Q: An isoleucine just past a short loop marks the site on this target, the TrkA domain protein from Actinomycetes. Here are the sequences.

Target: MGHGIKVTELFGIGTKYEIACSRQQRLAVVHLKDGRRELYAFEAGGNADEPSAVIHLDEEEARRVAAVLLGTYFQD

Starting nanobody: QLQLVESGGGLVQAGGSMRLSCAASGTIGGYAMGWHRQAPGKQRELVAKIFRDITSYDDSVKGRFTISRDNTKNTVYLQMNSLKVEDTAVYYCAASFVPAGSEIYWGQGTQVTVSS

Predicted complex (target, then binder):
Amino acid sequence: MGHGIKVTELFGIGTKYEIACSRQQRLAVVHLKDGRRELYAFEAGGNADEPSAVIHLDEEEARRVAAVLLGTYFQD
Amino acid sequence: QLQLVESGGGLVQAGGSMRLSCAASGTIGGYAMGWHRQAPGKQRELVAKIFRDITSYDDSVKGRFTISRDNTKNTVYLQMNSLKVEDTAVYYCAASFVPAGSEIYWGQGTQVTVSS
């Protein structure tokens, strides 16, 4: 049924967050300790070792994506 | 399946240096790579880890050991300087696919013996 976020510590490197989405899709977000993020998308039925997309984000880009996803982004 | 083969171990005197290599059977770009060691009678412990250009070290080896990688050769290195008898162990290369996998791939290990 609904699943939480699986959190994995990458000792000394950062934290991985795995999110099960609807339609059997998954996201993995790696938060590197220097502030960079890597966003990985996995399609339904796909190979677990082959993400369909990899997006590299710096901290500012990550804030922008989060604001848009939550509907809190405002144009000046 | 990623396969890992270590090389470079052997006998060295205390204060000496040694470089271990770990050759991977495929691309290592999405993998967190690491070195672990197991001394006689002890449990295997993490020594050093690298993902992208981020490195992490156990306190007992900081300043003496350096982990690095060459993605064009799919190889990870451990440069060990100022070796101590306490560094004597079997050293294992480890790899984990960061985006998705939880499985850790291990090499066969290479013996490092530091004599006084």

How does the binder meet that isoleucine?

A: It is target I13, and binder K49 and F51, both in CDR2, lie against it. Nearby, binder R52 and D53 form salt bridges with target E38 and R36, respectively, while CDR3 reaches target K16, Y40, F42 and the loop carrying D49 and P51. All structures and effects here come from computational predictions of the interface, with nothing measured. Numbering runs sequentially along each chain and follows no antibody scheme.

Q: Call the best design at each point the parent. What does S56→K do in CDR2?

A: Predicted binding is essentially unchanged. Serine rests against target G12, and lysine does the same, with no partner for its added charge. The starting design remains the parent.

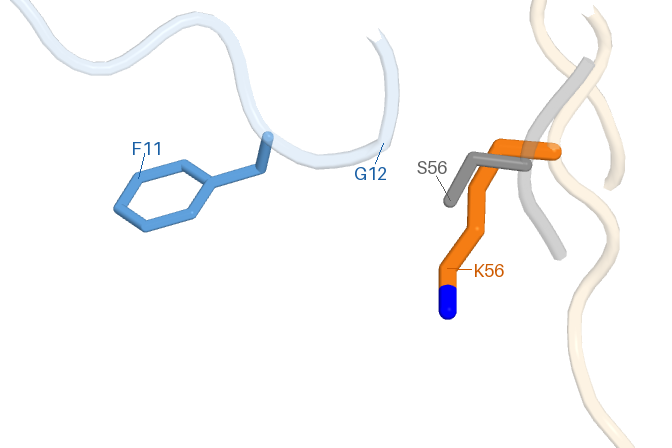
Binder S56→K, with the old side chain in gray, the new one in orange, and target F11 and G12 in blue. The close-ups each come from a single predicted structure, whose polar contacts are dashed; the text counts only contacts that most of the models share.

Q: And R52→F, in the same loop?

A: This design is a poorer predicted binder, so R52 stays. Arginine pairs with target E38 and hydrogen-bonds to target Y40, and a phenylalanine side chain can do neither. Losing the charge pair is a plausible cause, though the placement of the new ring is uncertain.

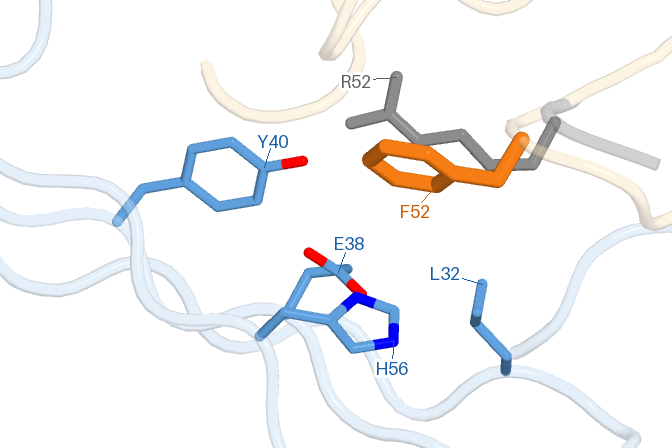
Binder R52→F beside target L32, E38, Y40 and H56.

Q: What about S96→Y in CDR3?

A: It is predicted to stabilize the complex and joins the parent. Serine has no consistent contact with the target, whereas tyrosine lies against target L10 and hydrogen-bonds to target K16. Its ring and hydroxyl seem well matched to a spot where a nonpolar residue adjoins a polar one.

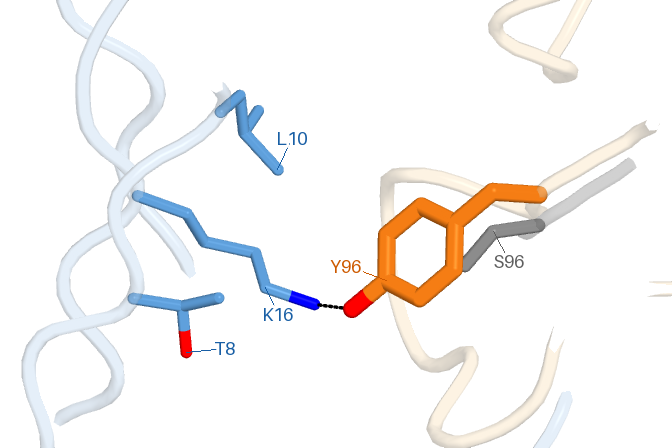
Binder S96→Y with target T8, L10 and K16.

Q: How does I54→S in CDR2 fare?

A: Computed binding goes down sharply, and the parent keeps I54. Isoleucine fits against target L32, K33 and D34, where a strand runs into a loop. Serine cannot be placed reliably, but it is probably too small and polar to cover that surface.

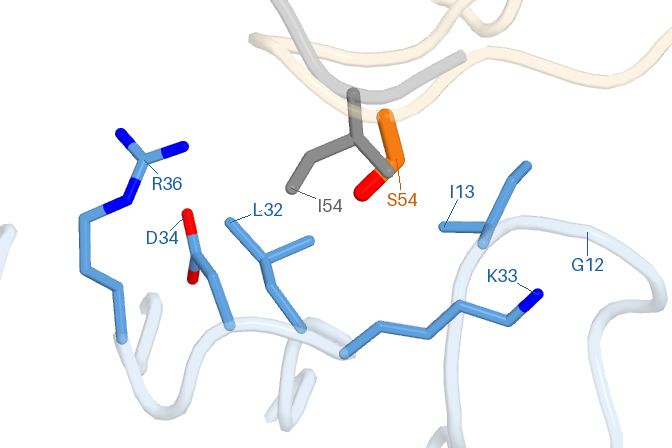
Binder I54→S near target G12, I13, L32, K33, D34 and R36.

Q: What happens with F51→I, also in CDR2?

A: The mutation is computed to be strongly unfavorable and is dropped. Phenylalanine spans target I13, L32 and E38, while the prediction leaves isoleucine's position unsettled. Both are hydrophobic, which suggests that the reach and flat shape of the ring matter here.

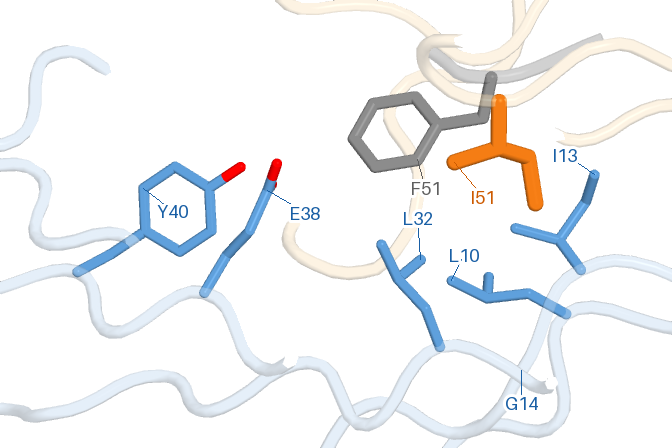
Binder F51→I, with the variant overlaid on the earlier design's pose, among target L10, I13, L32, E38 and Y40.

Q: And F97→N in CDR3?

A: Predicted binding stays about level, so the parent retains F97. The ring's contact with target P51 gives way to a hydrogen bond from asparagine to the backbone of target D49. Binder V98 also gains contact with target Y40, and binder A100 with target D49, while binder R52 loses its hydrogen bond to Y40. These gains and losses may roughly cancel.

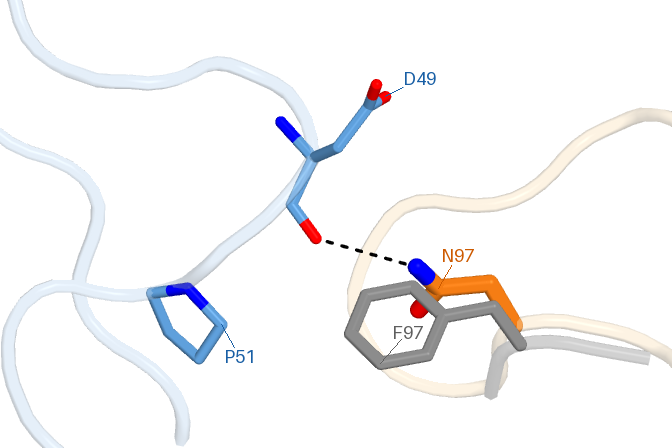
Binder F97→N next to target D49 and P51.

Q: Further along CDR3, what does G101→A do?

A: It is predicted to destabilize the complex, and G101 is kept. Glycine only grazes target K16. Alanine makes a backbone hydrogen bond to target E18, and binder A100 gains contact with target A48, while binder I54 loses target D34. These contacts do not clearly explain the result; the loop may prefer a conformation that glycine adopts more easily.

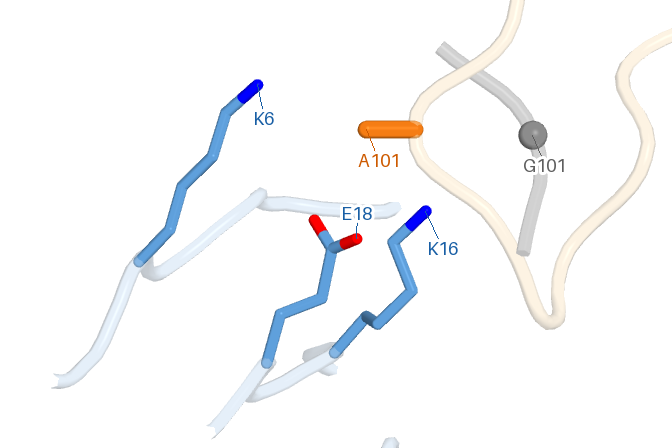
Binder G101→A, with the old binder overlaid on the new pose, near target K6, K16 and E18.

Q: What about G30→L in CDR1?

A: Predicted binding is improved, and this design, with L30 and Y96, becomes the parent. Glycine has no lasting contact, but leucine reaches target P51 and V54, probably burying more nonpolar surface. Elsewhere, binder K49, V98 and P99 gain contacts with target F11, Y40 and F42, respectively, although the hydrogen bond from binder R52 to Y40 disappears.

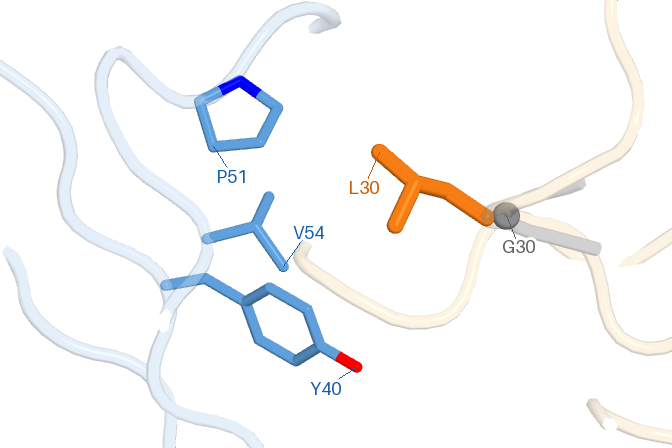
Binder G30→L with target Y40, P51 and V54.

Q: Back in CDR2, how does F51→Y compare?

A: Computed binding goes down, so F51 stays. Tyrosine keeps the contacts with target I13, L32 and E38 and adds hydrogen bonds to target E38 and Y40. Around it, binder L30 and R52 engage Y40, while binder K49, V98 and P99 lose target F11, Y40 and P51, respectively. Burying the hydroxyl may cost more than its hydrogen bonds return.

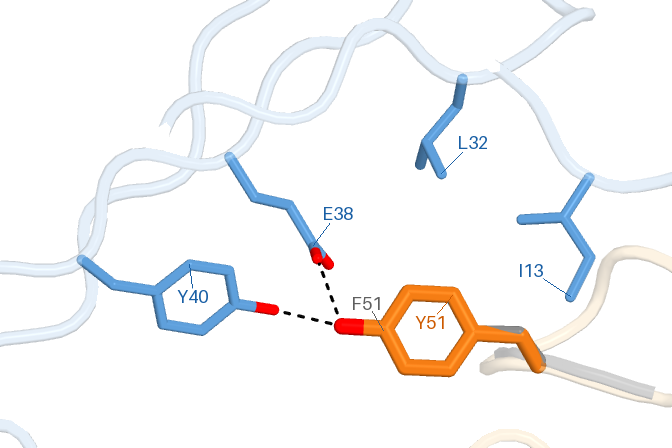
Binder F51→Y among target I13, L32, E38 and Y40.

Q: And I104→T, toward the end of CDR3?

A: It is computed to be about neutral and is not carried forward. Neither side chain touches the target consistently. Binder K49 loses its contact with target F11, apparently at little cost.

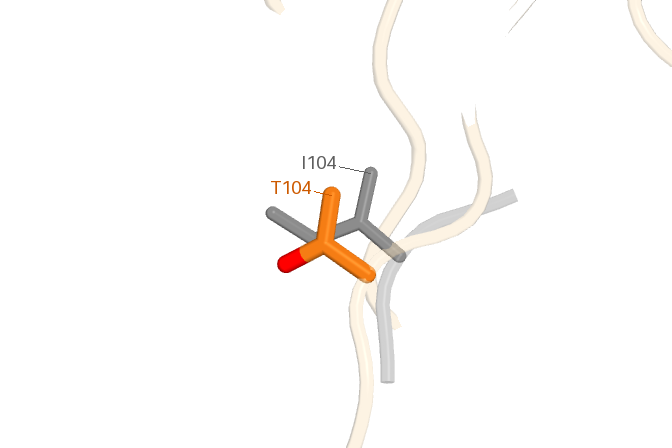
Binder I104→T, with no target residue close enough to be drawn.

Q: What does T55→E do in CDR2?

A: It leaves predicted binding much the same, and T55 remains. Threonine has a backbone hydrogen bond to target K33, whereas glutamate finds no regular partner. That bond therefore seems dispensable.

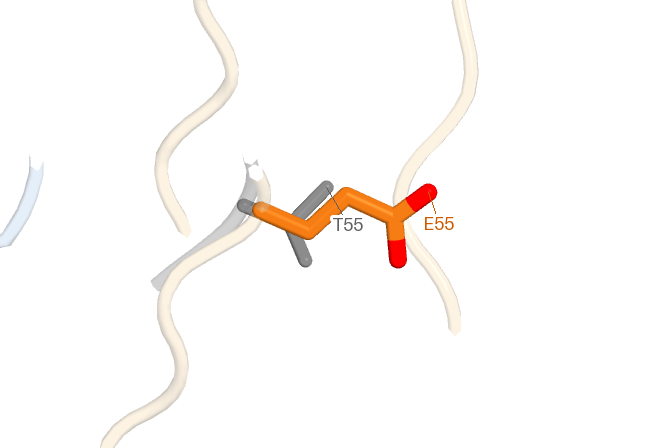
Binder T55→E, with no target residue within drawing distance.

Q: How about A32→I in CDR1?

A: This design is a better predicted binder, so I32 joins L30 and Y96 in the parent. Alanine makes no persistent contact, while isoleucine settles against target L10 and I13. The larger side chain probably fills space over a hydrophobic patch that binder Y96 and F51 already border. The backbone hydrogen bond between binder T55 and target K33 is lost.

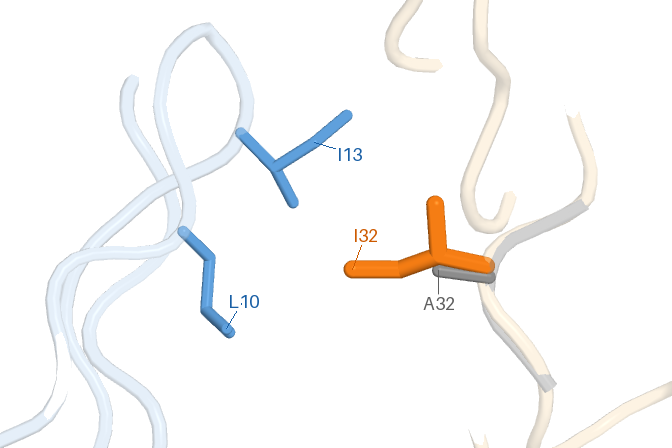
Binder A32→I beside target L10 and I13.

Q: With I32 in place, what does F51→Y do?

A: Predicted binding is again reduced, and the parent is left as it is. Tyrosine covers the same target residues as phenylalanine and adds the same hydrogen bonds to target E38 and Y40. Target Y40 gains contact with binder L30 and loses it with binder V98. The same outcome in both parents supports the inference that the hydroxyl fits poorly here.

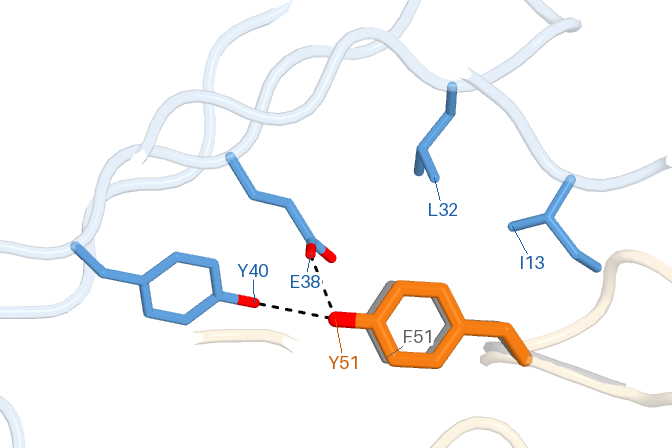
Binder F51→Y in the I32 parent, with target I13, L32, E38 and Y40.

Q: What about I54→P in CDR2?

A: It is predicted to destabilize the complex greatly, so I54 stays. In this parent, isoleucine sits against target I13, L32 and D34, whereas proline only brushes target I13 and R36. Binder D53 is no longer close to the like charge of target D34, but any relief fails to compensate. As with serine, lost hydrophobic coverage is a likely cause, and proline may also distort the loop.

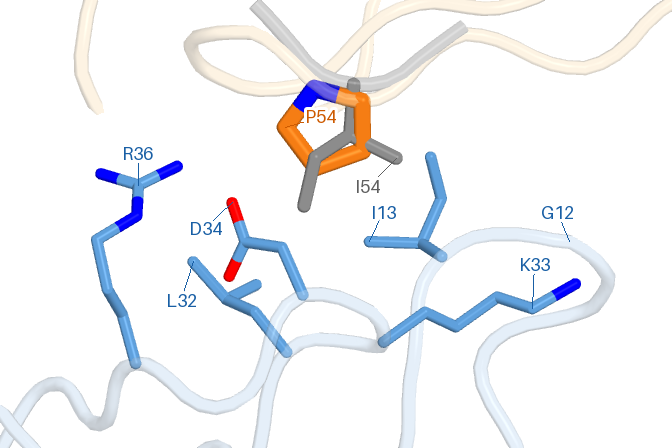
Binder I54→P near target G12, I13, L32, K33, D34 and R36.

Q: And F51→L?

A: The mutation is computed to be unfavorable and is set aside. Leucine keeps the contact with target I13 but loses those with target L32 and E38. Like isoleucine, it seems unable to cover what the flat ring covers.

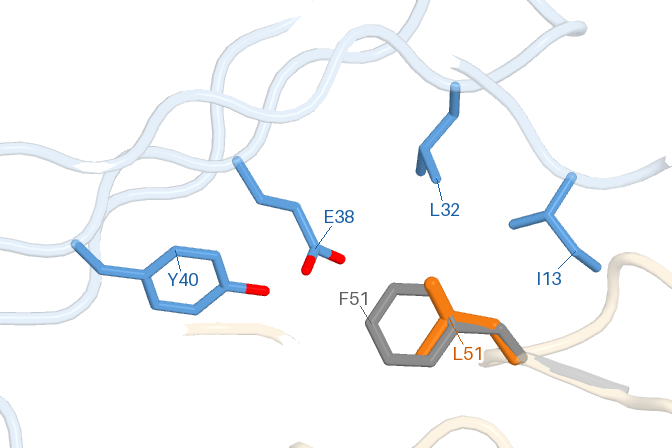
Binder F51→L among target I13, L32, E38 and Y40.

Q: What happens with F97→G in CDR3?

A: The design is a much poorer predicted binder, and F97 is retained. Here phenylalanine leans on target D49, while glycine merely skims target K16. Binder P99 and A100 lose target P51 and F42, respectively, and binder G101 loses its backbone hydrogen bond to K16. New contacts from binder L30, T55 and A100 to target Y40, K33 and A48 do not make up for it. Since asparagine is tolerated in an earlier parent, the trouble is probably a looser loop or the lack of any side chain, more than the loss of the ring.

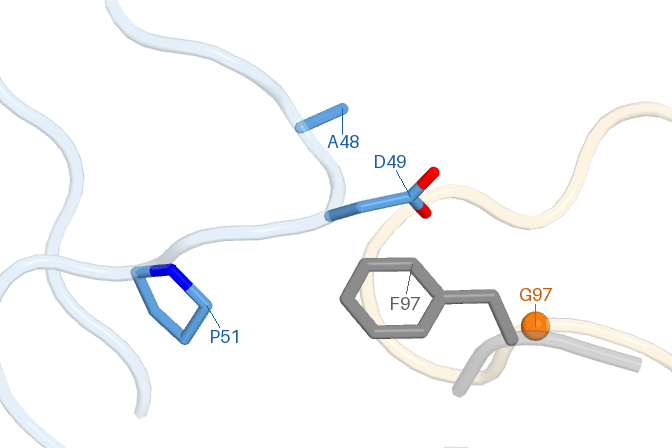
Binder F97→G next to target A48, D49 and P51.

Q: Which design ranks highest overall?

A: The one combining G30→L, A32→I and S96→Y. It is a far better predicted binder than the start, and its interface is modelled with confidence.

Its sequence: QLQLVESGGGLVQAGGSMRLSCAASGTIGLYIMGWHRQAPGKQRELVAKIFRDITSYDDSVKGRFTISRDNTKNTVYLQMNSLKVEDTAVYYCAAYFVPAGSEIYWGQGTQVTVSS

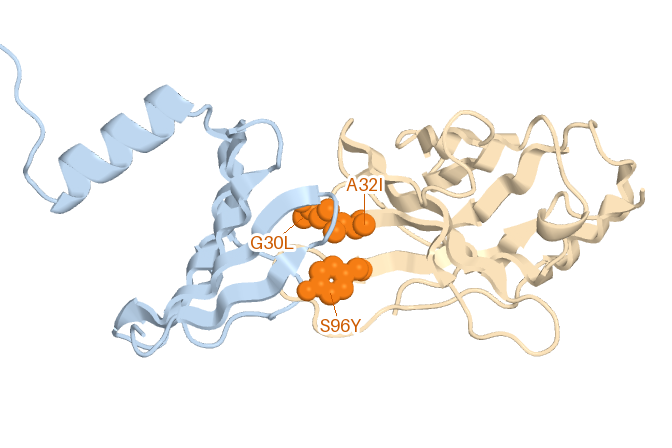
The whole final complex, with the target in pale blue, the binder in pale orange, and the side chains that differ from the start as orange spheres.

Q: So what does this target want from a binder?

A: The predictions favor well-fitted nonpolar coverage of its strands. In CDR1, that means sizeable aliphatic side chains: L30 on target P51 and V54, and I32 on target L10 and I13. In CDR2, it means a plain aromatic ring at F51 and a branched hydrophobic residue at I54, both over target I13 and L32, with a positive R52 facing target E38. In CDR3, Y96 offers a ring to target L10 and a hydrogen bond to target K16, position 97 accepts phenylalanine or asparagine, and position 101 prefers glycine to alanine.

The predictions disfavor isoleucine, leucine or tyrosine at binder position 51, phenylalanine at 52, serine or proline at 54, and glycine at 97. The mutations tried at binder positions 55, 56 and 104 make little difference. An added hydrogen bond is no guarantee of better predicted binding, whereas each favorable mutation puts a larger side chain onto nonpolar target surface that a small residue does not reach.